# Substitutions in a nanobody directed at an RNA 2',3'-cyclic phosphodiesterase

An arginine on one strand of the target, an RNA 2',3'-cyclic phosphodiesterase from Streptomycetaceae, forms salt bridges with both CDR1 and CDR2 of the starting nanobody. All structures and changes in binding described here are computed predictions, not measurements.

Target sequence: MRLFAAVLPPPAATVELAAAVAPLHALPGADQLTWTGRAGWHFTLAFYGEVEPETLPELYTRLGRAAHRNGAFQLRLKGGGTFSNRVLWAGASGGLPPMRRLAESAAAAGRRAGVSMEQHRVYTPHLTIARNRTDIDLAPYAAALATFEGQAWRAGELSLVRSNPPQPGVPGARPRYDTLTSWPLGE

Starting nanobody sequence: QVQLQESGGGLVQPGGSLRLSCTASESILSFDAMGWYRQISGKERELVARIFIESGKTDYSDSVKGRFTITRDNTKNTVYLQMNSLKRGDTAVYYCNAERDNDGLFRDIWGQGTQVTVSS

Structure prediction before any mutation:
């Protein structure tokens, strides 16, 4: 299974983001982008890739410990950006230091469970809104999100999510995400 | 750990040519984009040339269009920067870059850099 650890925004936050994203569909080229469905909106903390079934019990145990050792924190959705003219995303503000610590704990859980993981130098929290496989410039899309700021919400859970990539060669295919389990963060 | 190894930098006279190479420690087909950035002394690092791996599309800064060409060899996991008609203003440290985003975990991978000096 293709797996990752995440923080999931609550419904109230996704309502605010949906309202901010809706006008972007009127921008030139919007129908050529692959939009992430609202139900799939997430902040990835650690990417595990393809995880073997025999590794899952240890990964579950270590993620539960990682969640227990990290306290809940406040987040809000704020602004937008792009990576490589390829990923359009919404940003976060608030409890970024505890979010980065949770991301490091989730990555360590994967490594200790025996998952082969990429090392990264900087964790940049972002919520993917769309992906671009074309020559369309994403800068106007990110600019349209620049003043967006949602209300604060409590990040109180660590979730393990299954990624189901878009089926190759199927027009209009979208990524699908299934939450396998969630652990409450410590108090 | 993905590593990027650059080679081909050096000293060259104005009007000369150099070819930079960047070899990845894994298949370059796993990346969204690869390219070259440069840092001119006293300035921020800037894009020089980029290739989007899936489409093969290339992107160049205006200052190098028509003089520089980015290419790739997927079987050698290598991208190249052919630099022709070099000018003193091209003097910089050149960095290879690879980028990918795995289900919302962005990874930005850099080489150590190679010096290019254009001087008479």
């Amino acid at each position: 299974m293709r797996l990752f650890a995440a923080v999931l925004p609550p419904p109230a936050a996704t309502v605010e983001l949906a309202a901010a994203v809706a006008p972007l569909h009127a921008l030139p080229g919007a129908d050529q982008l692959t939009w992430t469905g609202r139900a799939g909106w997430h902040f990835t903390l650690a990417f595990y890739g393809e995880v073997e079934p025999e590794t899952l019990p240890e990964l579950y145990t270590r993620l539960g410990r990682a969640a227990h050792r990290n306290g809940a924190f406040q987040l809000r959705l704020k602004g937008g950006g792009t990576f490589s003219n390829r990923v359009l995303w919404a940003g976060a503000s608030g409890g970024l230091p505890p979010m980065r610590r949770l991301a490091e704990s989730a990555a360590a859980a994967g490594r200790r469970a025996g998952v082969s993981m990429e090392q990264h130098r900087v964790y940049t929290p972002h919520l993917t809104i769309a992906r671009n496989r074309t020559d369309i410039d994403l800068a106007p899309y990110a600019a349209a999100l620049a003043t967006f700021e949602g209300q604060a919400w409590r990040a109180g859970e660590l979730s393990l999510v299954r990624s189901n990539p878009p089926q190759p060669g199927v027009p209009g295919a979208r990524p699908r995400y299934d939450t396998l389990t969630s652990w409450p963060l410590g108090e | 750990q993905v590593q990027l190894q650059e080679s081909g930098g050096g000293l060259v006279q104005p009007g000369g040519s150099l070819r930079l190479s960047c070899t990845a420690s894994e298949s370059i087909l796993s990346f969204d984009a690869m390219g070259w950035y440069r840092q001119i002394s006293g300035k921020e690092r800037e894009l020089v040339a980029r290739i989007f791996i899936e489409s093969g599309k290339t992107d160049y800064s205006d200052s190098v269009k028509g003089r520089f060409t980015i290419t790739r060899d997927n079987t050698k996991n290598t991208v190249y920067l052919q630099m022709n008609s070099l000018k003193r203003g091209d003097t910089a440290v050149y960095y290879c870059n690879a980028e990918r985003d795995n289900d919302g975990l962005f990874r930005d991978i850099w080489g150590q850099g190679t010096q290019v000096t254009v001087s008479s």

Residues are numbered sequentially along each chain, not by an antibody scheme. The arginine is the target's Arg86, and the 120-residue binder makes most of its other contacts through CDR3. Each design is built on the current lead, initially the starting nanobody, and compared with it.

## E99N

Bearing the E99N substitution, the binder is predicted to bind much more strongly. In CDR3, Glu99 hydrogen-bonds to the target's Ser84, whereas Asn99 bonds to Arg86. The binder's Arg50 gains a hydrogen bond to the Ser84 backbone, and its Phe52 now rests against target Arg133, although its Asp101 loses a bond to target His126. The shorter, neutral amide may let the loops settle more favorably around Arg86. This design becomes the current lead.

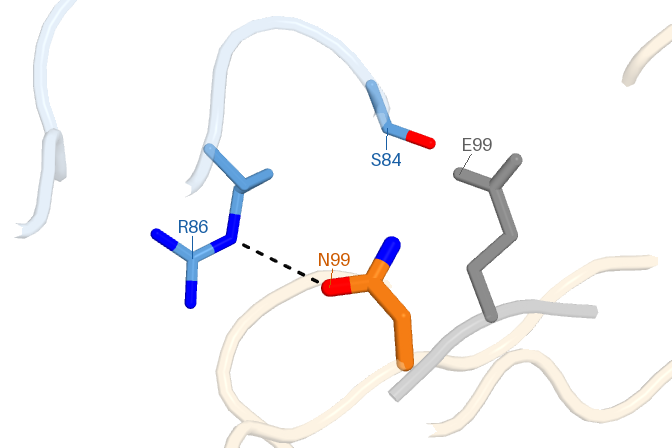
E99N near target Ser84 and Arg86, with the old side chain gray, the new one orange and target residues blue. In every panel, a dashed line is a polar contact in that particular model; a bond that most other predictions lack is treated as absent in the text.

## D32Y

D32Y gives a far worse binder in the prediction. Asp32, in CDR1, lies against the target's Arg86 and forms a salt bridge with it. With tyrosine, no reliable complex emerges, so new contacts cannot be assigned. The ring may be too bulky for this position.

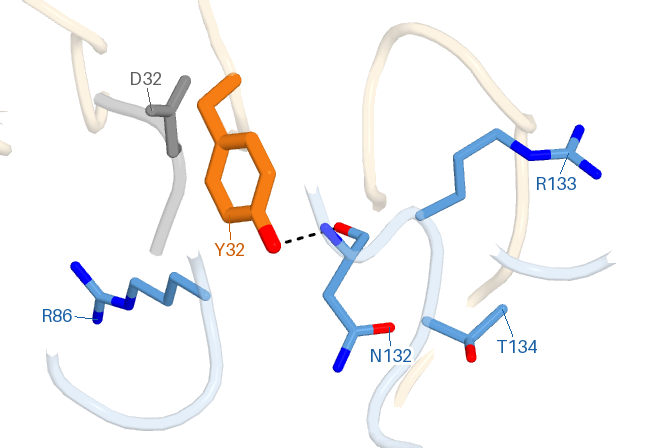
D32Y with target Arg86, Asn132, Arg133 and Thr134.

## R107E

With R107E, computed binding is essentially unaffected. Arg107, in CDR3, pairs with the target's Glu118, hydrogen-bonds to the Gln119 backbone and touches His120. Glu107 brings a like charge close to Glu118 but finds a new partner in target Arg121, while the binder's Arg100 loses its own salt bridge to Glu118. Gains and losses plausibly cancel along this loop of mixed charge, and the lead keeps Arg107.

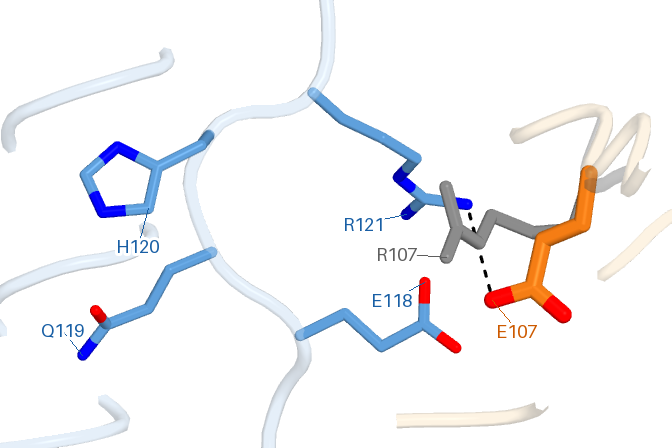
R107E with target Glu118, Gln119, His120 and Arg121.

## D103F

The binder carrying D103F is expected to bind much less strongly. Asp103, in CDR3, forms a salt bridge with the target's Arg2, hydrogen-bonds to Ser163 and nestles against Phe4, Phe47 and Tyr177. Its backbone bonds to His42 and Thr44. The variant cannot be placed with confidence. Despite the aromatic surroundings, phenylalanine is probably too large, and it cannot satisfy the polar partners.

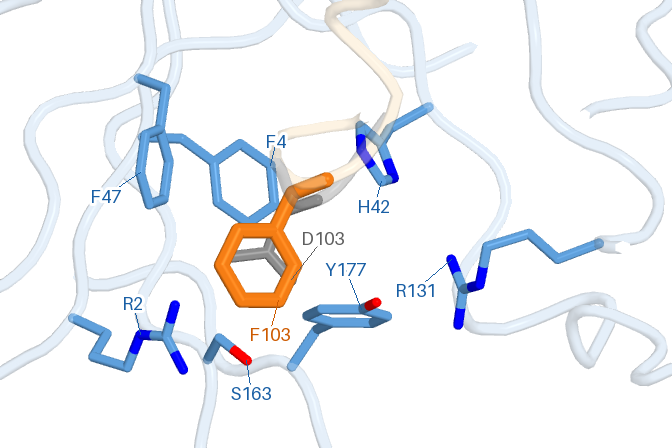
D103F among target Arg2, Phe4, His42, Phe47, Ser163 and Tyr177.

## D103L/L105Y/F106G

D103L/L105Y/F106G yields a far weaker predicted binder. All three positions lie in CDR3. In the lead, Leu105 contacts the target's Thr44, Ala46, His120 and Tyr123, and Phe106 covers Phe83, Ser84, Arg86 and Val87. The design removes the Asp103 charge, enlarges residue 105 and strips the ring from residue 106. No dependable binding mode results, and the loss cannot be assigned to any one substitution.

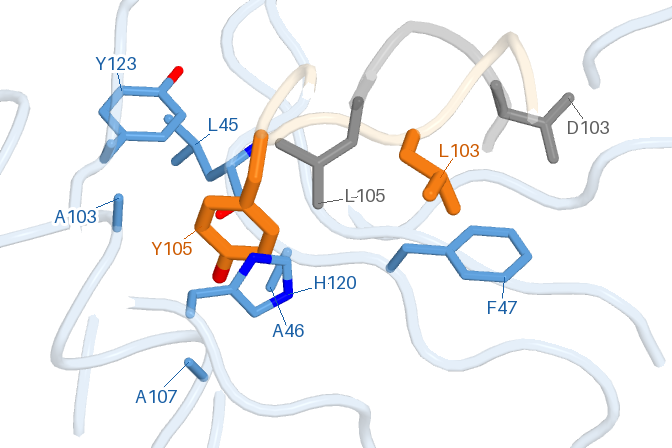
D103L and L105Y laid onto the earlier design's pose, near target Ala46, Phe47, His120 and Tyr123.

## A33V/N99L/G104I

For A33V/N99L/G104I, modelled binding suffers severely. Ala33, in CDR1, only grazes the target's Arg86. In CDR3, Asn99 hydrogen-bonds to that arginine, and the Gly104 backbone bonds to target His126. Leucine cannot replace the amide's bond, and the branched side chains may crowd the interface. The modelled arrangement is too uncertain to separate these effects.

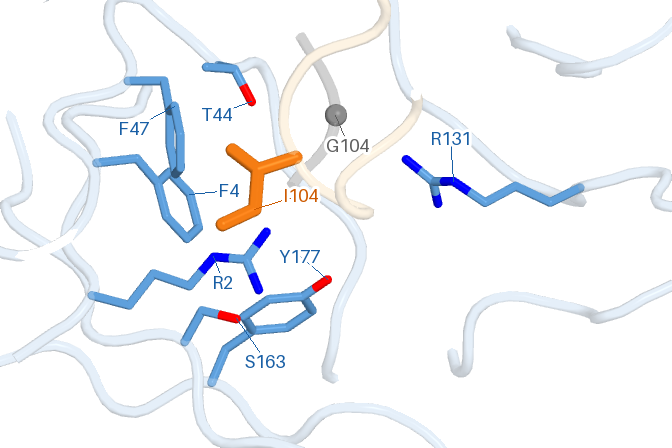
G104I with target Arg2, Phe4, Thr44, Phe47 and Arg131.

## F106L

With the F106L substitution, the binder is predicted to hold the target far more weakly. The Phe106 ring spans the target's Phe83, Ser84, Arg86 and Val87, and the leucine variant has no well-defined complex. Because leucine is also hydrophobic, the patch seems to need the breadth and flatness of a ring.

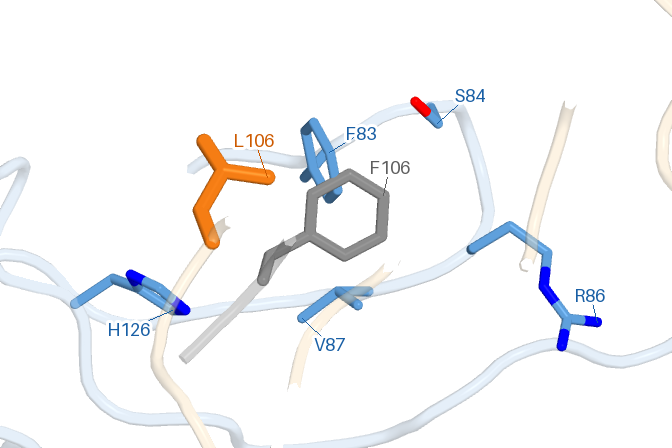
F106L facing target Phe83, Ser84, Arg86 and Val87.

## I109L

I109L brings no appreciable change in predicted binding. Neither isoleucine nor leucine at this CDR3 position touches the target consistently, which probably explains the tolerance. The binder's Asp101 loses its packing against target Arg131 at no evident cost. The lead retains Ile109.

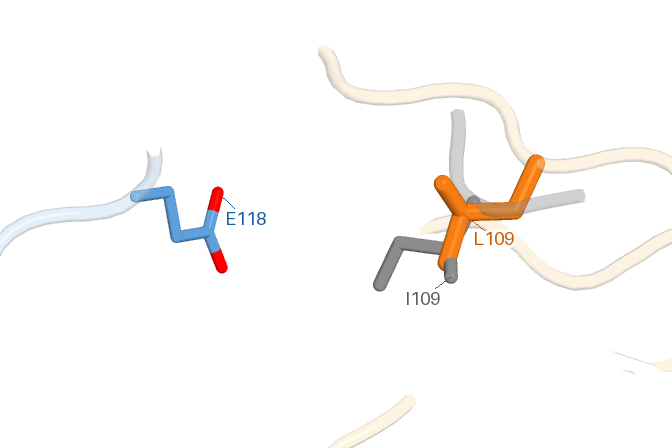
I109L with target Glu118.

## D103T

In the case of D103T, computed binding suffers. Thr103 preserves the packing against the target's Phe4, Phe47 and Tyr177, and the backbone bonds to His42 and Thr44. It loses the Arg2 salt bridge and the Ser163 hydrogen bond. A small side chain apparently fits, but the carboxylate seems to supply what shape alone does not. Asp103 stays.

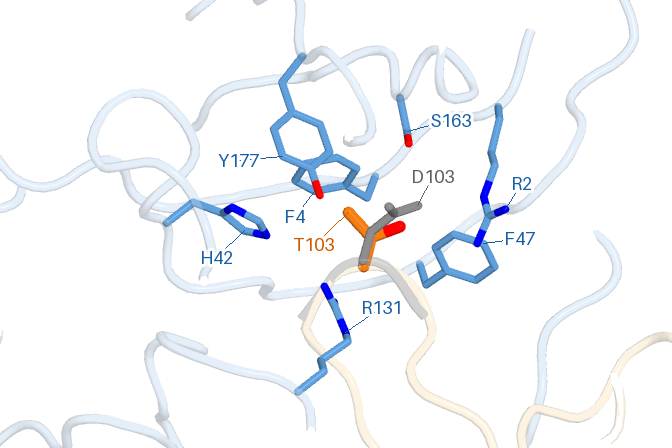
D103T among target Arg2, Phe4, His42, Phe47, Ser163 and Tyr177.

## G104A

Bearing G104A, the binder is expected to bind much less strongly. The Gly104 backbone bond to the target's His126 disappears, and Ala104 instead touches Phe4 and Phe47 and bonds through its backbone to Thr44. The binder's Asp103 leaves target Phe4 and reaches Pro175, and its Asp101 leaves target Val87. A single methyl group appears to shift this stretch of CDR3, and the new contacts do not compensate.

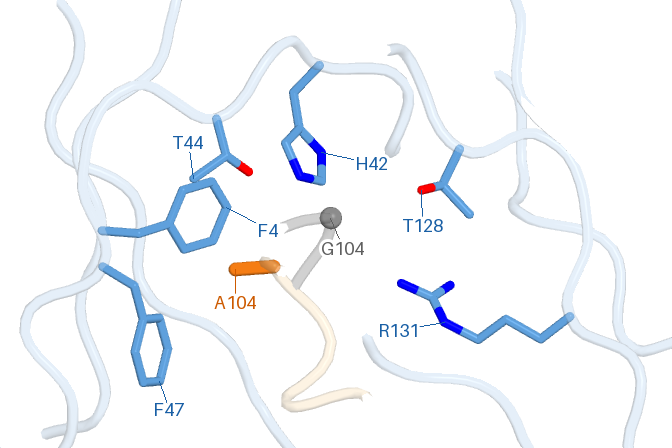
G104A with target Phe4, His42, Thr44 and Phe47.

## K57Y/N99H/D101V

K57Y/N99H/D101V makes a far poorer binder in the model. In the lead, Lys57 of CDR2 pairs with the target's Asp135, and Asn99 bonds to Arg86. Asp101 of CDR3 contacts target Val87 and forms a salt bridge with Arg131. Both charge pairs are removed and a ring replaces the amide. The complex is left unresolved, as is each substitution's share of the loss.

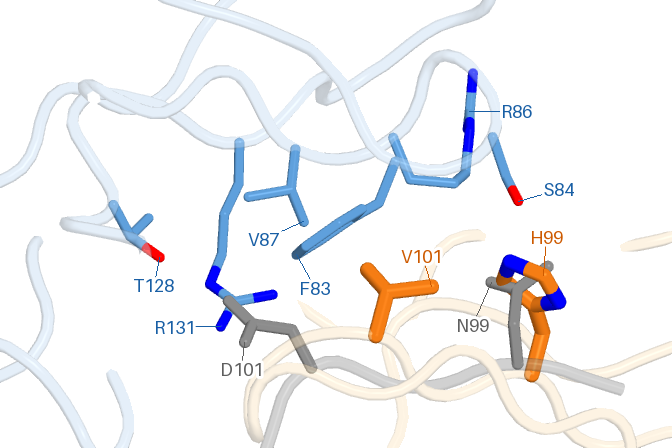
D101V and N99H with target Ser84, Arg86, Val87 and Arg131.

## D101Q

With D101Q, predicted binding declines. Gln101 still touches the target's Val87 and hydrogen-bonds to Thr128 and Arg131, but the Arg131 salt bridge is gone. The binder's Phe106 also loses contact with target Ser84. A longer, neutral side chain seems an incomplete replacement for aspartate, and the lead is unchanged.

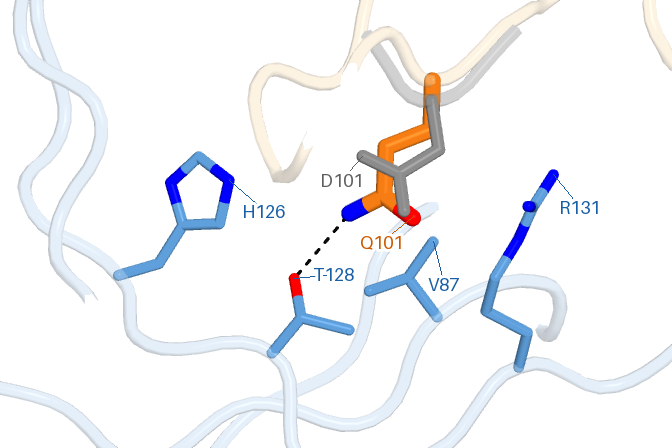
D101Q with target Val87, His126, Thr128 and Arg131.

## L105F

Carrying L105F, the binder is predicted to bind more strongly. Leu105 touches the target's Thr44, Ala46, His120 and Tyr123, whereas Phe105 lies against Phe47, Glu118 and His120. The binder's Asn102 gains a hydrogen bond to target Arg2, and its Asp103 gains one to target Tyr177. Ring contacts with Phe47 and His120 may steady the loop. The design becomes the current lead, with Asn99 and Phe105.

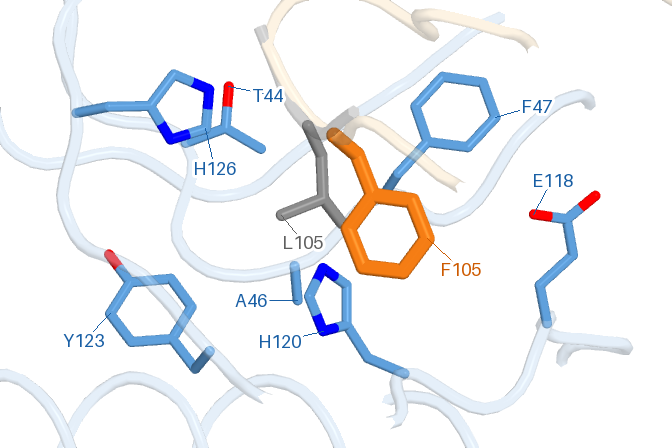
L105F with target Thr44, Ala46, Phe47, Glu118, His120 and Tyr123.

## F106S

F106S produces a much worse binder by computation. Serine is too small to cover the target's Phe83, Ser84, Arg86 and Val87 as Phe106 does, and no trustworthy complex is obtained. Like the leucine result, this points to a need for an aromatic ring.

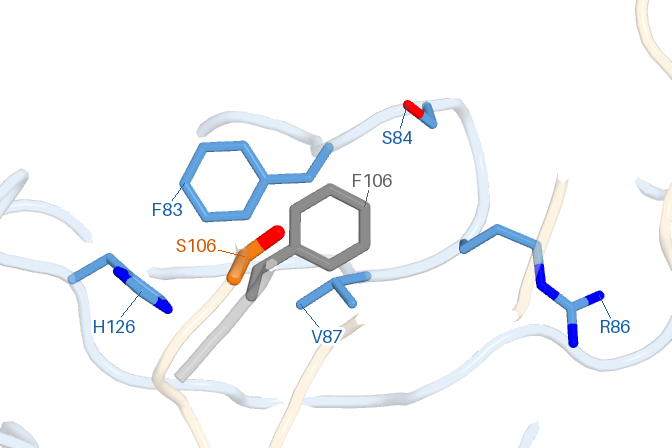
F106S facing target Phe83, Ser84, Arg86 and Val87.

## D32I/S55T/F106Y

For D32I/S55T/F106Y, modelled binding improves. Ile32 keeps the packing that Asp32 makes against the target's Arg86, without the salt bridge. In CDR2, Ser55 has no lasting contact, whereas Thr55 leans on target Arg133 and hydrogen-bonds to its backbone. Tyr106 retains target Phe83 and Val87, gives up Ser84 and Arg86, and adds a backbone bond to His120.

No substitution can be credited alone, but a charge at binder position 32 is evidently dispensable in this combination. All three pass into the current lead.

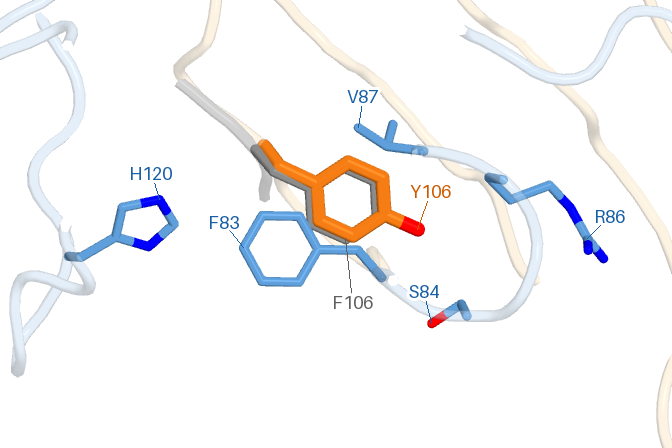
F106Y with target Phe83, Ser84, Arg86, Val87 and His120.

## I32F

With I32F, the binder is expected to bind less strongly. Ile32 touches only the target's Arg86, whereas Phe32 also reaches Val87, Arg131 and Arg133. The binder's Arg50 loses contact with Arg86, and its Gln1 with target Glu118. The wider contact does not help, and together with D32Y this suggests that a ring here disturbs the fit. Ile32 stays.

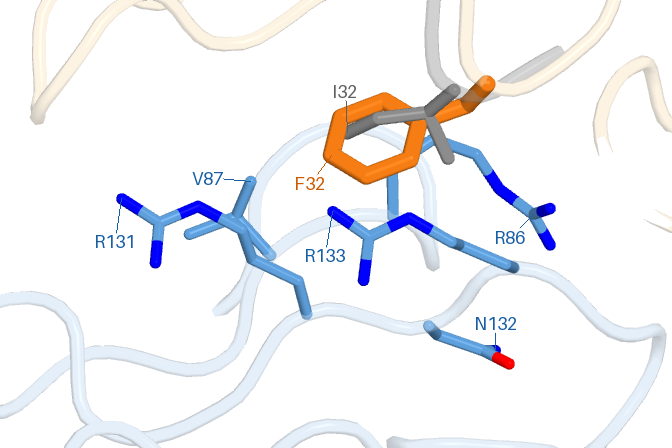
I32F with target Arg86, Val87, Arg131 and Arg133.

## The resulting nanobody

The best design overall is D32I/S55T/E99N/L105F/F106Y. It has a confidently modelled interface and is predicted to bind far more strongly than the starting nanobody.

Final sequence: QVQLQESGGGLVQPGGSLRLSCTASESILSFIAMGWYRQISGKERELVARIFIETGKTDYSDSVKGRFTITRDNTKNTVYLQMNSLKRGDTAVYYCNANRDNDGFYRDIWGQGTQVTVSS

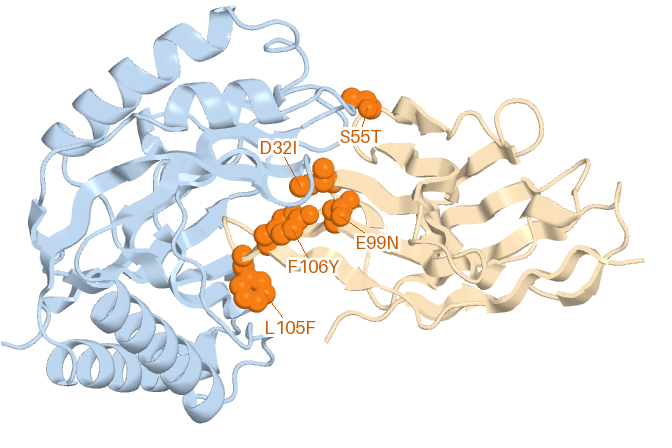
The whole final complex, with the target pale blue, the binder pale orange and side chains that differ from the start as orange spheres.

## What the predictions favor

CDR3 carries the interface. The predictions favor aspartate at binder positions 101 and 103, facing the target's Arg131 and Arg2, and glycine at 104, bonding to target His126. They favor asparagine at 99 beside target Arg86, phenylalanine at 105 against target Phe47 and His120, and phenylalanine or tyrosine at 106 over target Phe83 and Val87. Isoleucine at 32 and threonine at 55 are supported only in combination with Tyr106. Binder positions 107 and 109 tolerate the substitutions tried.

The changes to avoid, on these predictions, are an aromatic ring at binder position 32, loss of the carboxylate at 101 or 103, even a methyl side chain at 104, and loss of the ring at 106.